Researcher: The target is a thioredoxin family protein from Pseudomonadota: MPSTRPRLRLFSRAWCHLCHDMLVALEALRDEPGQVAFEIEVLDVDTDPLLEQRYDELVPVLADACGNELCHYFLDAVKVREYLSAFR

The starting nanobody, numbered sequentially along its chain, is: QVQLVESGGGLVQPGGSLRLSCAASGFTISDKFMTWVRQAPGKGPEWIATIIPIGITYYADSTKGRFTISRDNAKNTLYLQMTSLKPEDTALYYCARARHLSYDVEALLYRGPGTQVTVSS

Predicted structure:
Amino acid sequence: MPSTRPRLRLFSRAWCHLCHDMLVALEALRDEPGQVAFEIEVLDVDTDPLLEQRYDELVPVLADACGNELCHYFLDAVKVREYLSAFR
Amino acid sequence: QVQLVESGGGLVQPGGSLRLSCAASGFTISDKFMTWVRQAPGKGPEWIATIIPIGITYYADSTKGRFTISRDNAKNTLYLQMTSLKPEDTALYYCARARHLSYDVEALLYRGPGTQVTVSS
Repeated sequence: MPSTRPRLRLFSRAWCHLCHDMLVALEALRDEPGQVAFEIEVLDVDTDPLLEQRYDELVPVLADACGNELCHYFLDAVKVREYLSAFR
Repeated sequence: QVQLVESGGGLVQPGGSLRLSCAASGFTISDKFMTWVRQAPGKGPEWIATIIPIGITYYADSTKGRFTISRDNAKNTLYLQMTSLKPEDTALYYCARARHLSYDVEALLYRGPGTQVTVSS
């Protein structure tokens, strides 16, 4: 069976400073030497009416592939590392 | 019904202080991005300050160190404390609810009618 990389979902929008800051921090975490490889899916909540309805005034929200929130507003590196540890 | 009503503006001499208030109804300000914006005659709107739901504050460079955004969640009221006022601060000041933090006026959902601040000798 093929290996599945963990995928983190960042609910975001254009011109959102906290959203940009979270993405930058998440990319830095991914680029650390020896870090578990993972994918970042950035979802612009303004391009999907269901995402807008759910997340409009809540961005940024970082979630796992199942939609369970890991953190919001600021990256919680401890929680993200805990999640990634299951994918060694 | 979302409503924002500003008060506390007026005429003040250079170097003076004012505290603006913004009474909110129809929503709870503590879980929203709340923002002060000003607009001088003949100019575009200028973002001044934002307080985010968890209480962290952000300020425009033009007023940083002189203006302080705060809120009283029990009274559902937003404040702007202004000190060391200059003639260049003369403007209509209004509060707004925003979708997210942006250092401009593009993310605003609702705004009040504003309160006039005039700094003149």

Modeller: Every structure and change in binding described here is computed rather than measured.

Researcher: Suppose the binder takes K32R in CDR1, with H100N and D104H in CDR3. Lys32 forms a salt bridge with target Glu57, and Asp104 has no steady contact. His100 lies against target Arg13 and Cys16, hydrogen bonding to Arg13 and the Trp15 backbone. What happens to binding?

Modeller: Predicted binding increases, and this candidate becomes the working design. Arg32 keeps the salt bridge and adds packing against Glu57. Asn100 keeps the histidine's contacts and also reaches target Val59. His104 rests on target Trp15, whose backbone gains a hydrogen bond from binder Ser102. The closer fit probably helps, but no single substitution can take the credit.

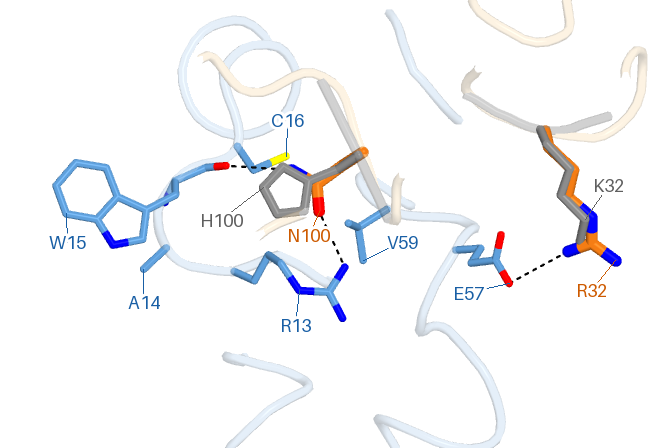
H100N and K32R near target Arg13, Trp15, Cys16, Glu57 and Val59, with old side chains gray, new ones orange and target residues blue. These views use one predicted model apiece and draw its polar contacts as dashes; the discussion ignores those that don't recur across predictions.

Researcher: Ile52 in CDR2 touches target Phe74. Is the I52M variant predicted to bind more strongly?

Modeller: No, it is predicted to bind more weakly. Met52 reaches target Leu18 and Tyr73 as well as Phe74, and binder Arg99 gains a salt bridge to target Asp46. However, binder Pro53, Ile54 and Arg99 lose their packing against target Tyr73, Phe74 and Asp56, respectively. The longer side chain may unsettle the surrounding fit.

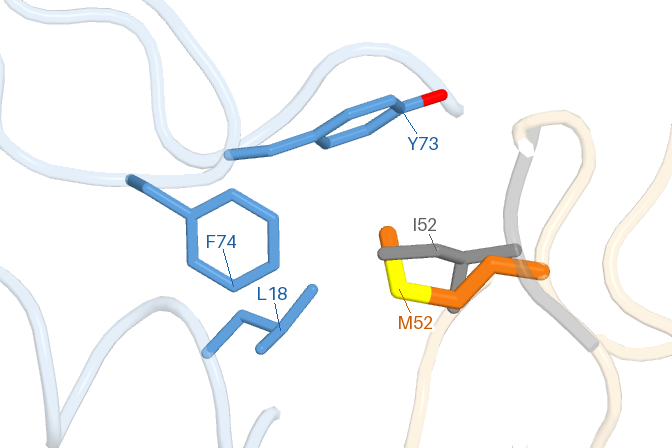
I52M beside target Leu18, Tyr73 and Phe74.

Researcher: Binder Ile56 rests on target Phe74, Ser102 hydrogen bonds to the target's Trp15 backbone, and Tyr103 meets target His17. Evaluate I56Y, S102I and Y103H together: better binder, worse binder, or equivalent?

Modeller: A far worse binder in the prediction, with no reliable placement on the target. Isoleucine may crowd the spot where the small serine bonds, but the three effects cannot be separated.

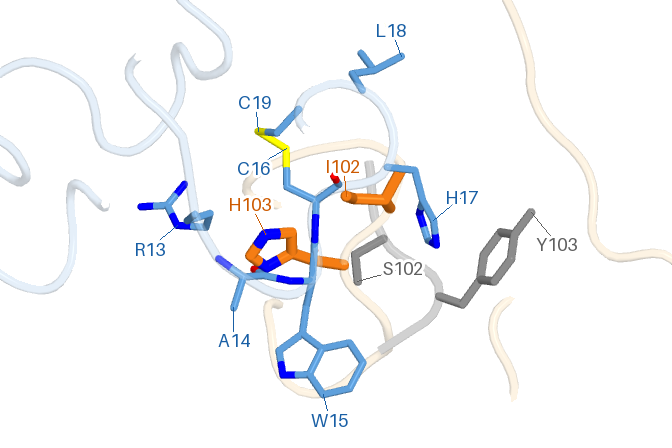
S102I and Y103H laid onto the working design's pose, near target Trp15, Cys16 and His17.

Researcher: What happens with I52L, I54P and Y103F? At present, binder Ile52 touches target Phe74, Ile54 spans target Tyr73 and Phe74, and Tyr103 lies against target His17.

Modeller: Predicted binding stays about the same, and the working design is unchanged. Leu52 keeps Phe74 and adds target Leu18, Pro54 holds only Tyr73, and Phe103 still meets His17. Gains and losses may cancel, and the tyrosine's hydroxyl looks dispensable in this combination.

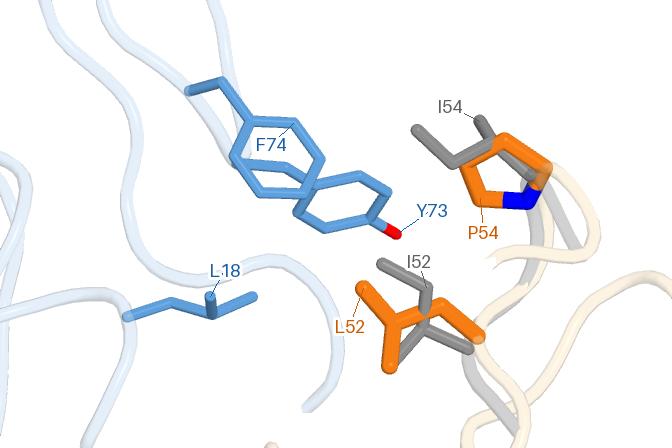
I52L and I54P beside target Leu18, Tyr73 and Phe74.

Researcher: Is a candidate with I54V, R97H and N100I predicted to bind more strongly? Binder Ile54 touches target Tyr73 and Phe74, Arg97 pairs with target Glu57, and Asn100 sits among target Arg13, Trp15, Cys16 and Val59.

Modeller: No, it is predicted to bind far more weakly, and its position on the target is uncertain. Histidine is short and mostly neutral, so it probably gives up the salt bridge, while an isoleucine side chain cannot hydrogen bond. Any of the substitutions could contribute.

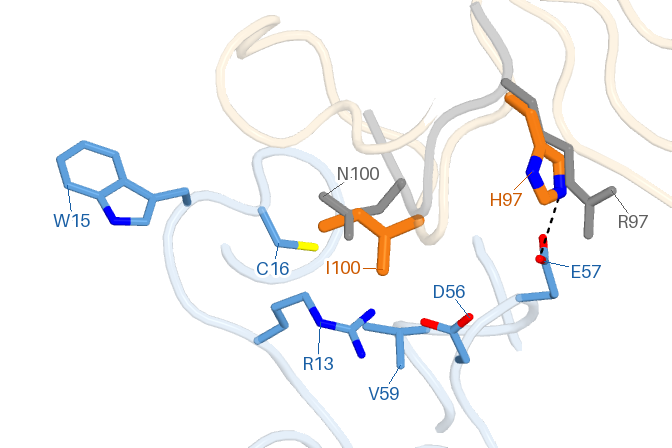
N100I and R97H near target Arg13, Cys16, Glu57 and Val59.

Researcher: Glu106 in CDR3 only grazes target Trp15. Is E106V better, worse or equivalent?

Modeller: A better binder, as modelled, and E106V joins the working design. Val106 settles against Trp15. A small hydrophobic side chain likely suits the broad indole ring better than a carboxylate, which prefers to stay in water.

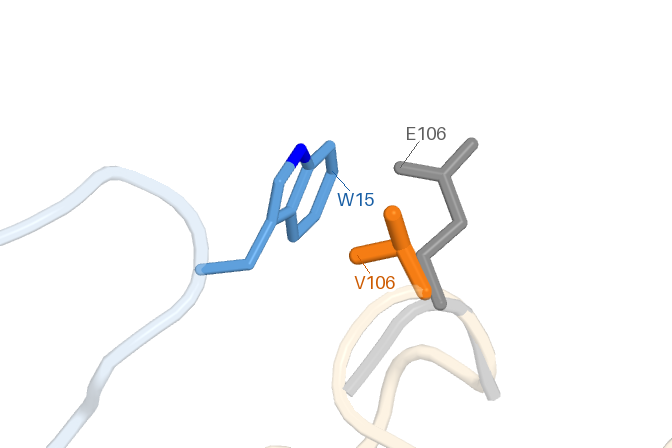
E106V beside target Trp15.

Researcher: Binder Tyr103 now touches both Trp15 and His17 of the target, while Ile52 meets target Phe74 and Leu109 meets target Glu57. What do I52V, Y103T and L109I do to binding?

Modeller: Predicted binding decreases. Ile109 still touches Glu57, but neither Val52 nor Thr103 keeps a steady contact. Both are smaller than the residues they replace and probably fall short of the target.

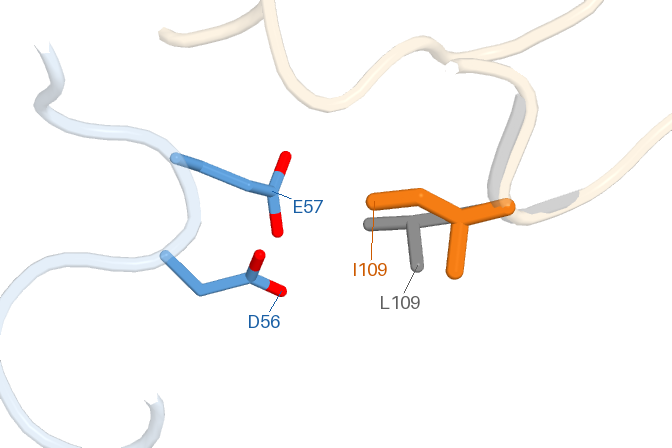
L109I beside target Asp56 and Glu57.

Researcher: Is Y103P alone, replacing the binder ring that lies on target Trp15 and His17, expected to strengthen binding?

Modeller: No, binding is expected to be far weaker. Pro103 makes no lasting contact with the target. Besides removing the aromatic surface, proline restricts the backbone and may distort this stretch of CDR3.

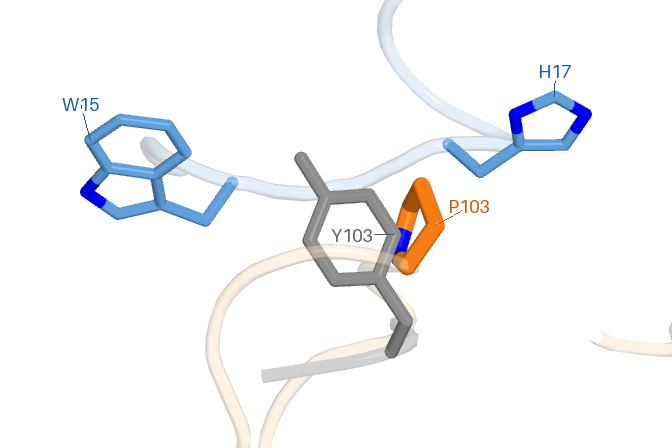
Y103P beside target Trp15 and His17.

Researcher: Binder Arg32 lies along target Glu57 and forms a salt bridge with it. How does R32H rate: better, worse or equivalent?

Modeller: A worse binder by prediction. His32 hydrogen bonds to Glu57, but the salt bridge and packing are gone. This suggests that the glutamate favors a long, positively charged partner.

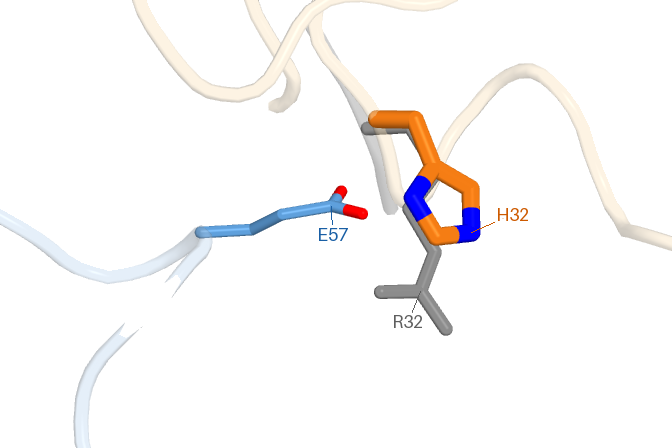
R32H beside target Glu57.

Researcher: Suppose R32N, N100K and Y103L come together. They replace the binder's arginine at target Glu57, its asparagine by target Arg13 and Cys16, and its ring on target Trp15 and His17. What happens to binding?

Modeller: Computed binding drops sharply, and no dependable complex emerges. Lost charge pairing, a lysine near the positive Arg13 and a missing ring are all plausible causes, with none isolated here.

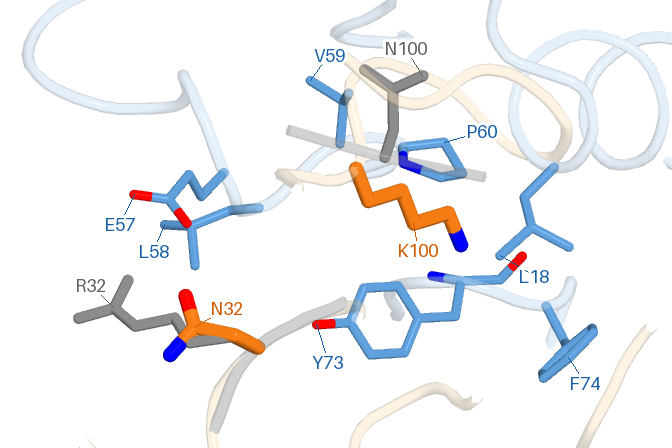
N100K and R32N laid onto the working design's pose, with target Leu18, Glu57, Val59 and Tyr73.

Researcher: Is the R32K, I54T and N100Q variant predicted to bind more strongly? Binder Arg32 pairs with target Glu57, and Ile54 now touches just target Phe74. Asn100 hydrogen bonds to target Arg13 and the Trp15 backbone while touching Cys16 and Val59.

Modeller: No, far more weakly, according to the prediction. Lys32 keeps the salt bridge without the packing, and Thr54 only brushes target Tyr73 and Phe74. Gln100 bonds to the target backbone at Ala14 and Trp15, but loses the Arg13 hydrogen bond and the Val59 contact. Binder Leu109 also comes off Glu57. Several modest losses of fit seem to add up.

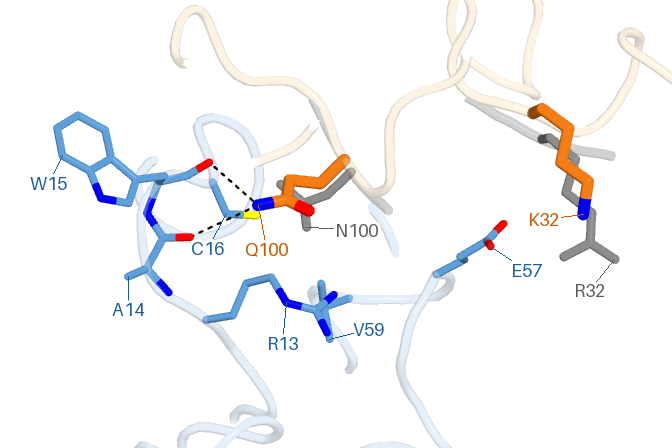
N100Q and R32K near target Arg13, Ala14, Trp15, Glu57 and Val59.

Researcher: Pro53 in CDR2 sits against target Tyr73, whereas Ala107 and Leu108 in CDR3 have no consistent contact. Evaluate P53L, A107G and L108Y together.

Modeller: A much worse binder, as computed, with no trustworthy arrangement to read contacts from. Leucine may fit Tyr73 poorly, or the other substitutions may alter how CDR3 is held, since glycine adds flexibility and tyrosine adds bulk.

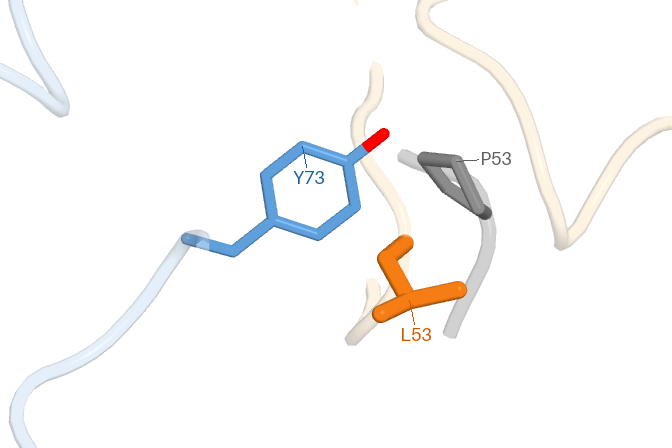
P53L beside target Tyr73.

Researcher: Phe33 in CDR1 contacts target Leu18 and Tyr73. What happens to binding with F33M?

Modeller: Predicted binding falls steeply, and the nanobody has no well-defined position. Methionine is also hydrophobic, so the likely loss is the flat, rigid shape that the phenyl ring presents to this patch.

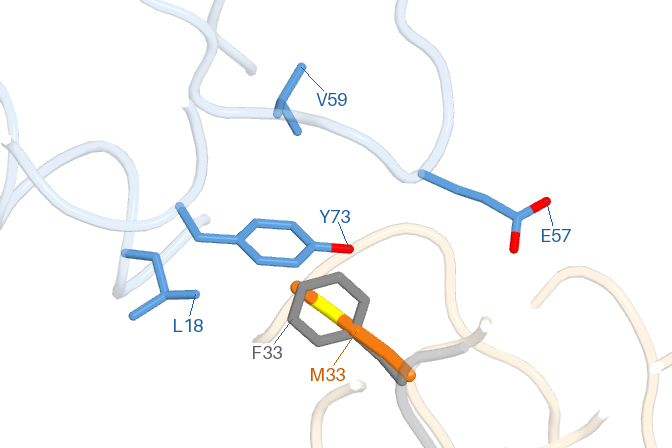
F33M near target Leu18, Glu57, Val59 and Tyr73.

Researcher: Arg99 in CDR3 packs against target Asp56 and Arg13, forming a salt bridge with the first while sitting close to the second's like charge. Is R99V predicted to bind more strongly?

Modeller: No, it is predicted to bind much more weakly, without a convincing pose. Valine removes any repulsion from Arg13, but the arginine's salt bridge and long packing surface apparently matter more.

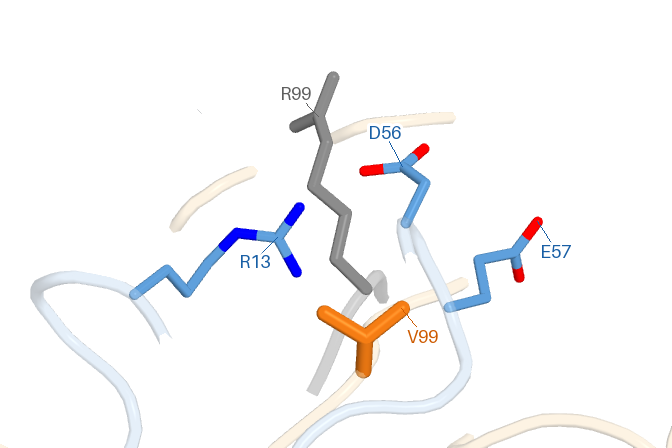
R99V laid onto the working design's pose, near target Arg13, Asp56 and Glu57.

Researcher: Take N100I alone. Binder Asn100 has its hydrogen bonds to target Arg13 and the Trp15 backbone, next to Cys16 and Val59. Better, worse or equivalent?

Modeller: A far worse binder in the model, and the new contacts are uncertain. This substitution is damaging even without I54V and R97H. Isoleucine is close to asparagine in size, so its branched shape and lack of polar groups are the likely problems.

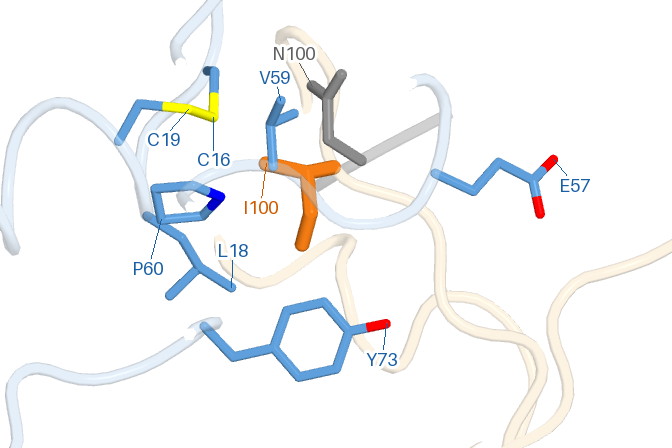
N100I with target Cys16, Leu18, Cys19, Val59 and Tyr73.

Researcher: And if N100R replaces that same hydrogen-bonding asparagine beside target Arg13, what happens to binding?

Modeller: Modelled binding decreases greatly, again with no reliable complex. Arginine can donate hydrogen bonds, but it is probably too long here and brings another positive charge toward Arg13.

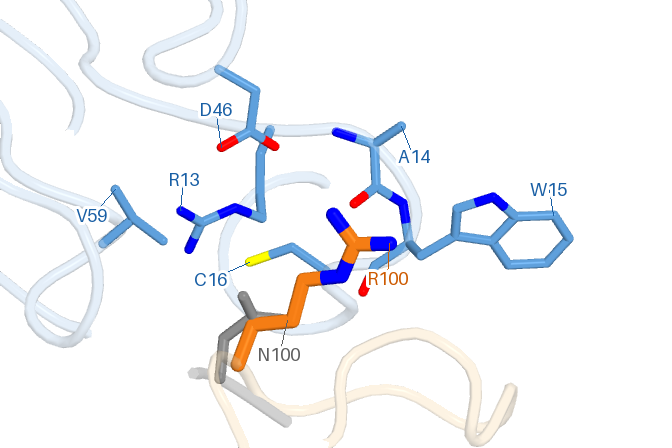
N100R laid onto the working design's pose, near target Arg13, Trp15, Cys16 and Asp46.

Researcher: Is P53R, replacing the binder proline against target Tyr73, predicted to strengthen binding?

Modeller: No, predicted binding is far weaker, and the placement is too uncertain for contacts to explain why. A compact proline may both shape CDR2 and fit the tyrosine ring, which would also agree with the candidate containing P53L.

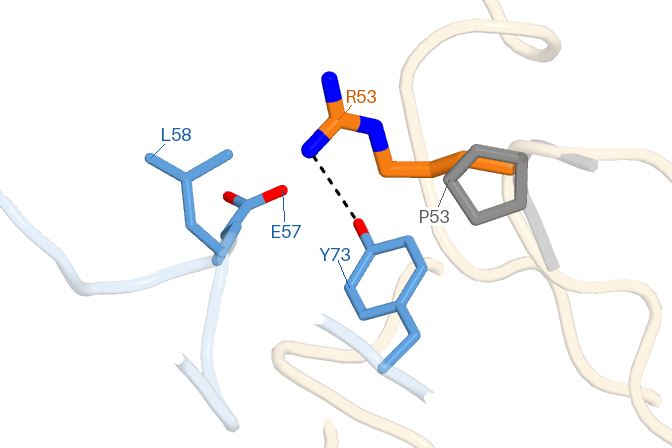
P53R near target Glu57, Leu58 and Tyr73.

Researcher: Which design is best overall?

Modeller: The one carrying K32R, H100N, D104H and E106V. It is predicted to bind far better than the start, with a confidently modelled interface. Its sequence is: QVQLVESGGGLVQPGGSLRLSCAASGFTISDRFMTWVRQAPGKGPEWIATIIPIGITYYADSTKGRFTISRDNAKNTLYLQMTSLKPEDTALYYCARARNLSYHVVALLYRGPGTQVTVSS

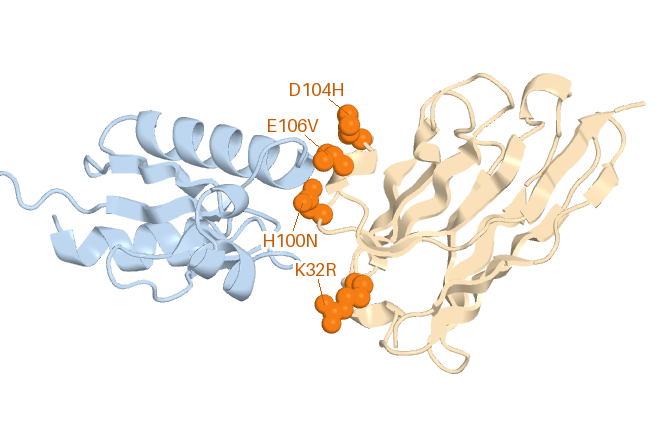
The final complex, with the target pale blue, the binder pale orange and the side chains changed by K32R, H100N, D104H and E106V as orange spheres.

Researcher: What does this target want from a binder?

Modeller: The predictions favor long, positive side chains facing its acidic loop. Binder Arg32 and Arg97 pair with target Glu57, with Leu109 packed alongside, and binder Arg99 pairs with target Asp56.

At target Leu18, Tyr73 and Phe74, they favor hydrophobic residues of the right shape: the binder's Phe33 ring, a compact Pro53, and isoleucines at 52, 54 and 56. Leu52 and Pro54 are tolerated in one combination.

Along the target stretch from Arg13 to Leu18, they favor a compact hydrogen-bonding residue at binder position 100, with asparagine in the best design. Binder Leu101 and Ser102 bond to the target backbone, an aromatic ring at 103 covers target His17 and Trp15, and binder His104 and a nonpolar Val106 add packing on that tryptophan.

They argue against removing the positive charge at binder positions 32 or 99, putting methionine at 33 or 52, or replacing Pro53 with a large residue. They also disfavor a long or nonpolar side chain at 100 and loss of the aromatic ring at 103, especially to proline.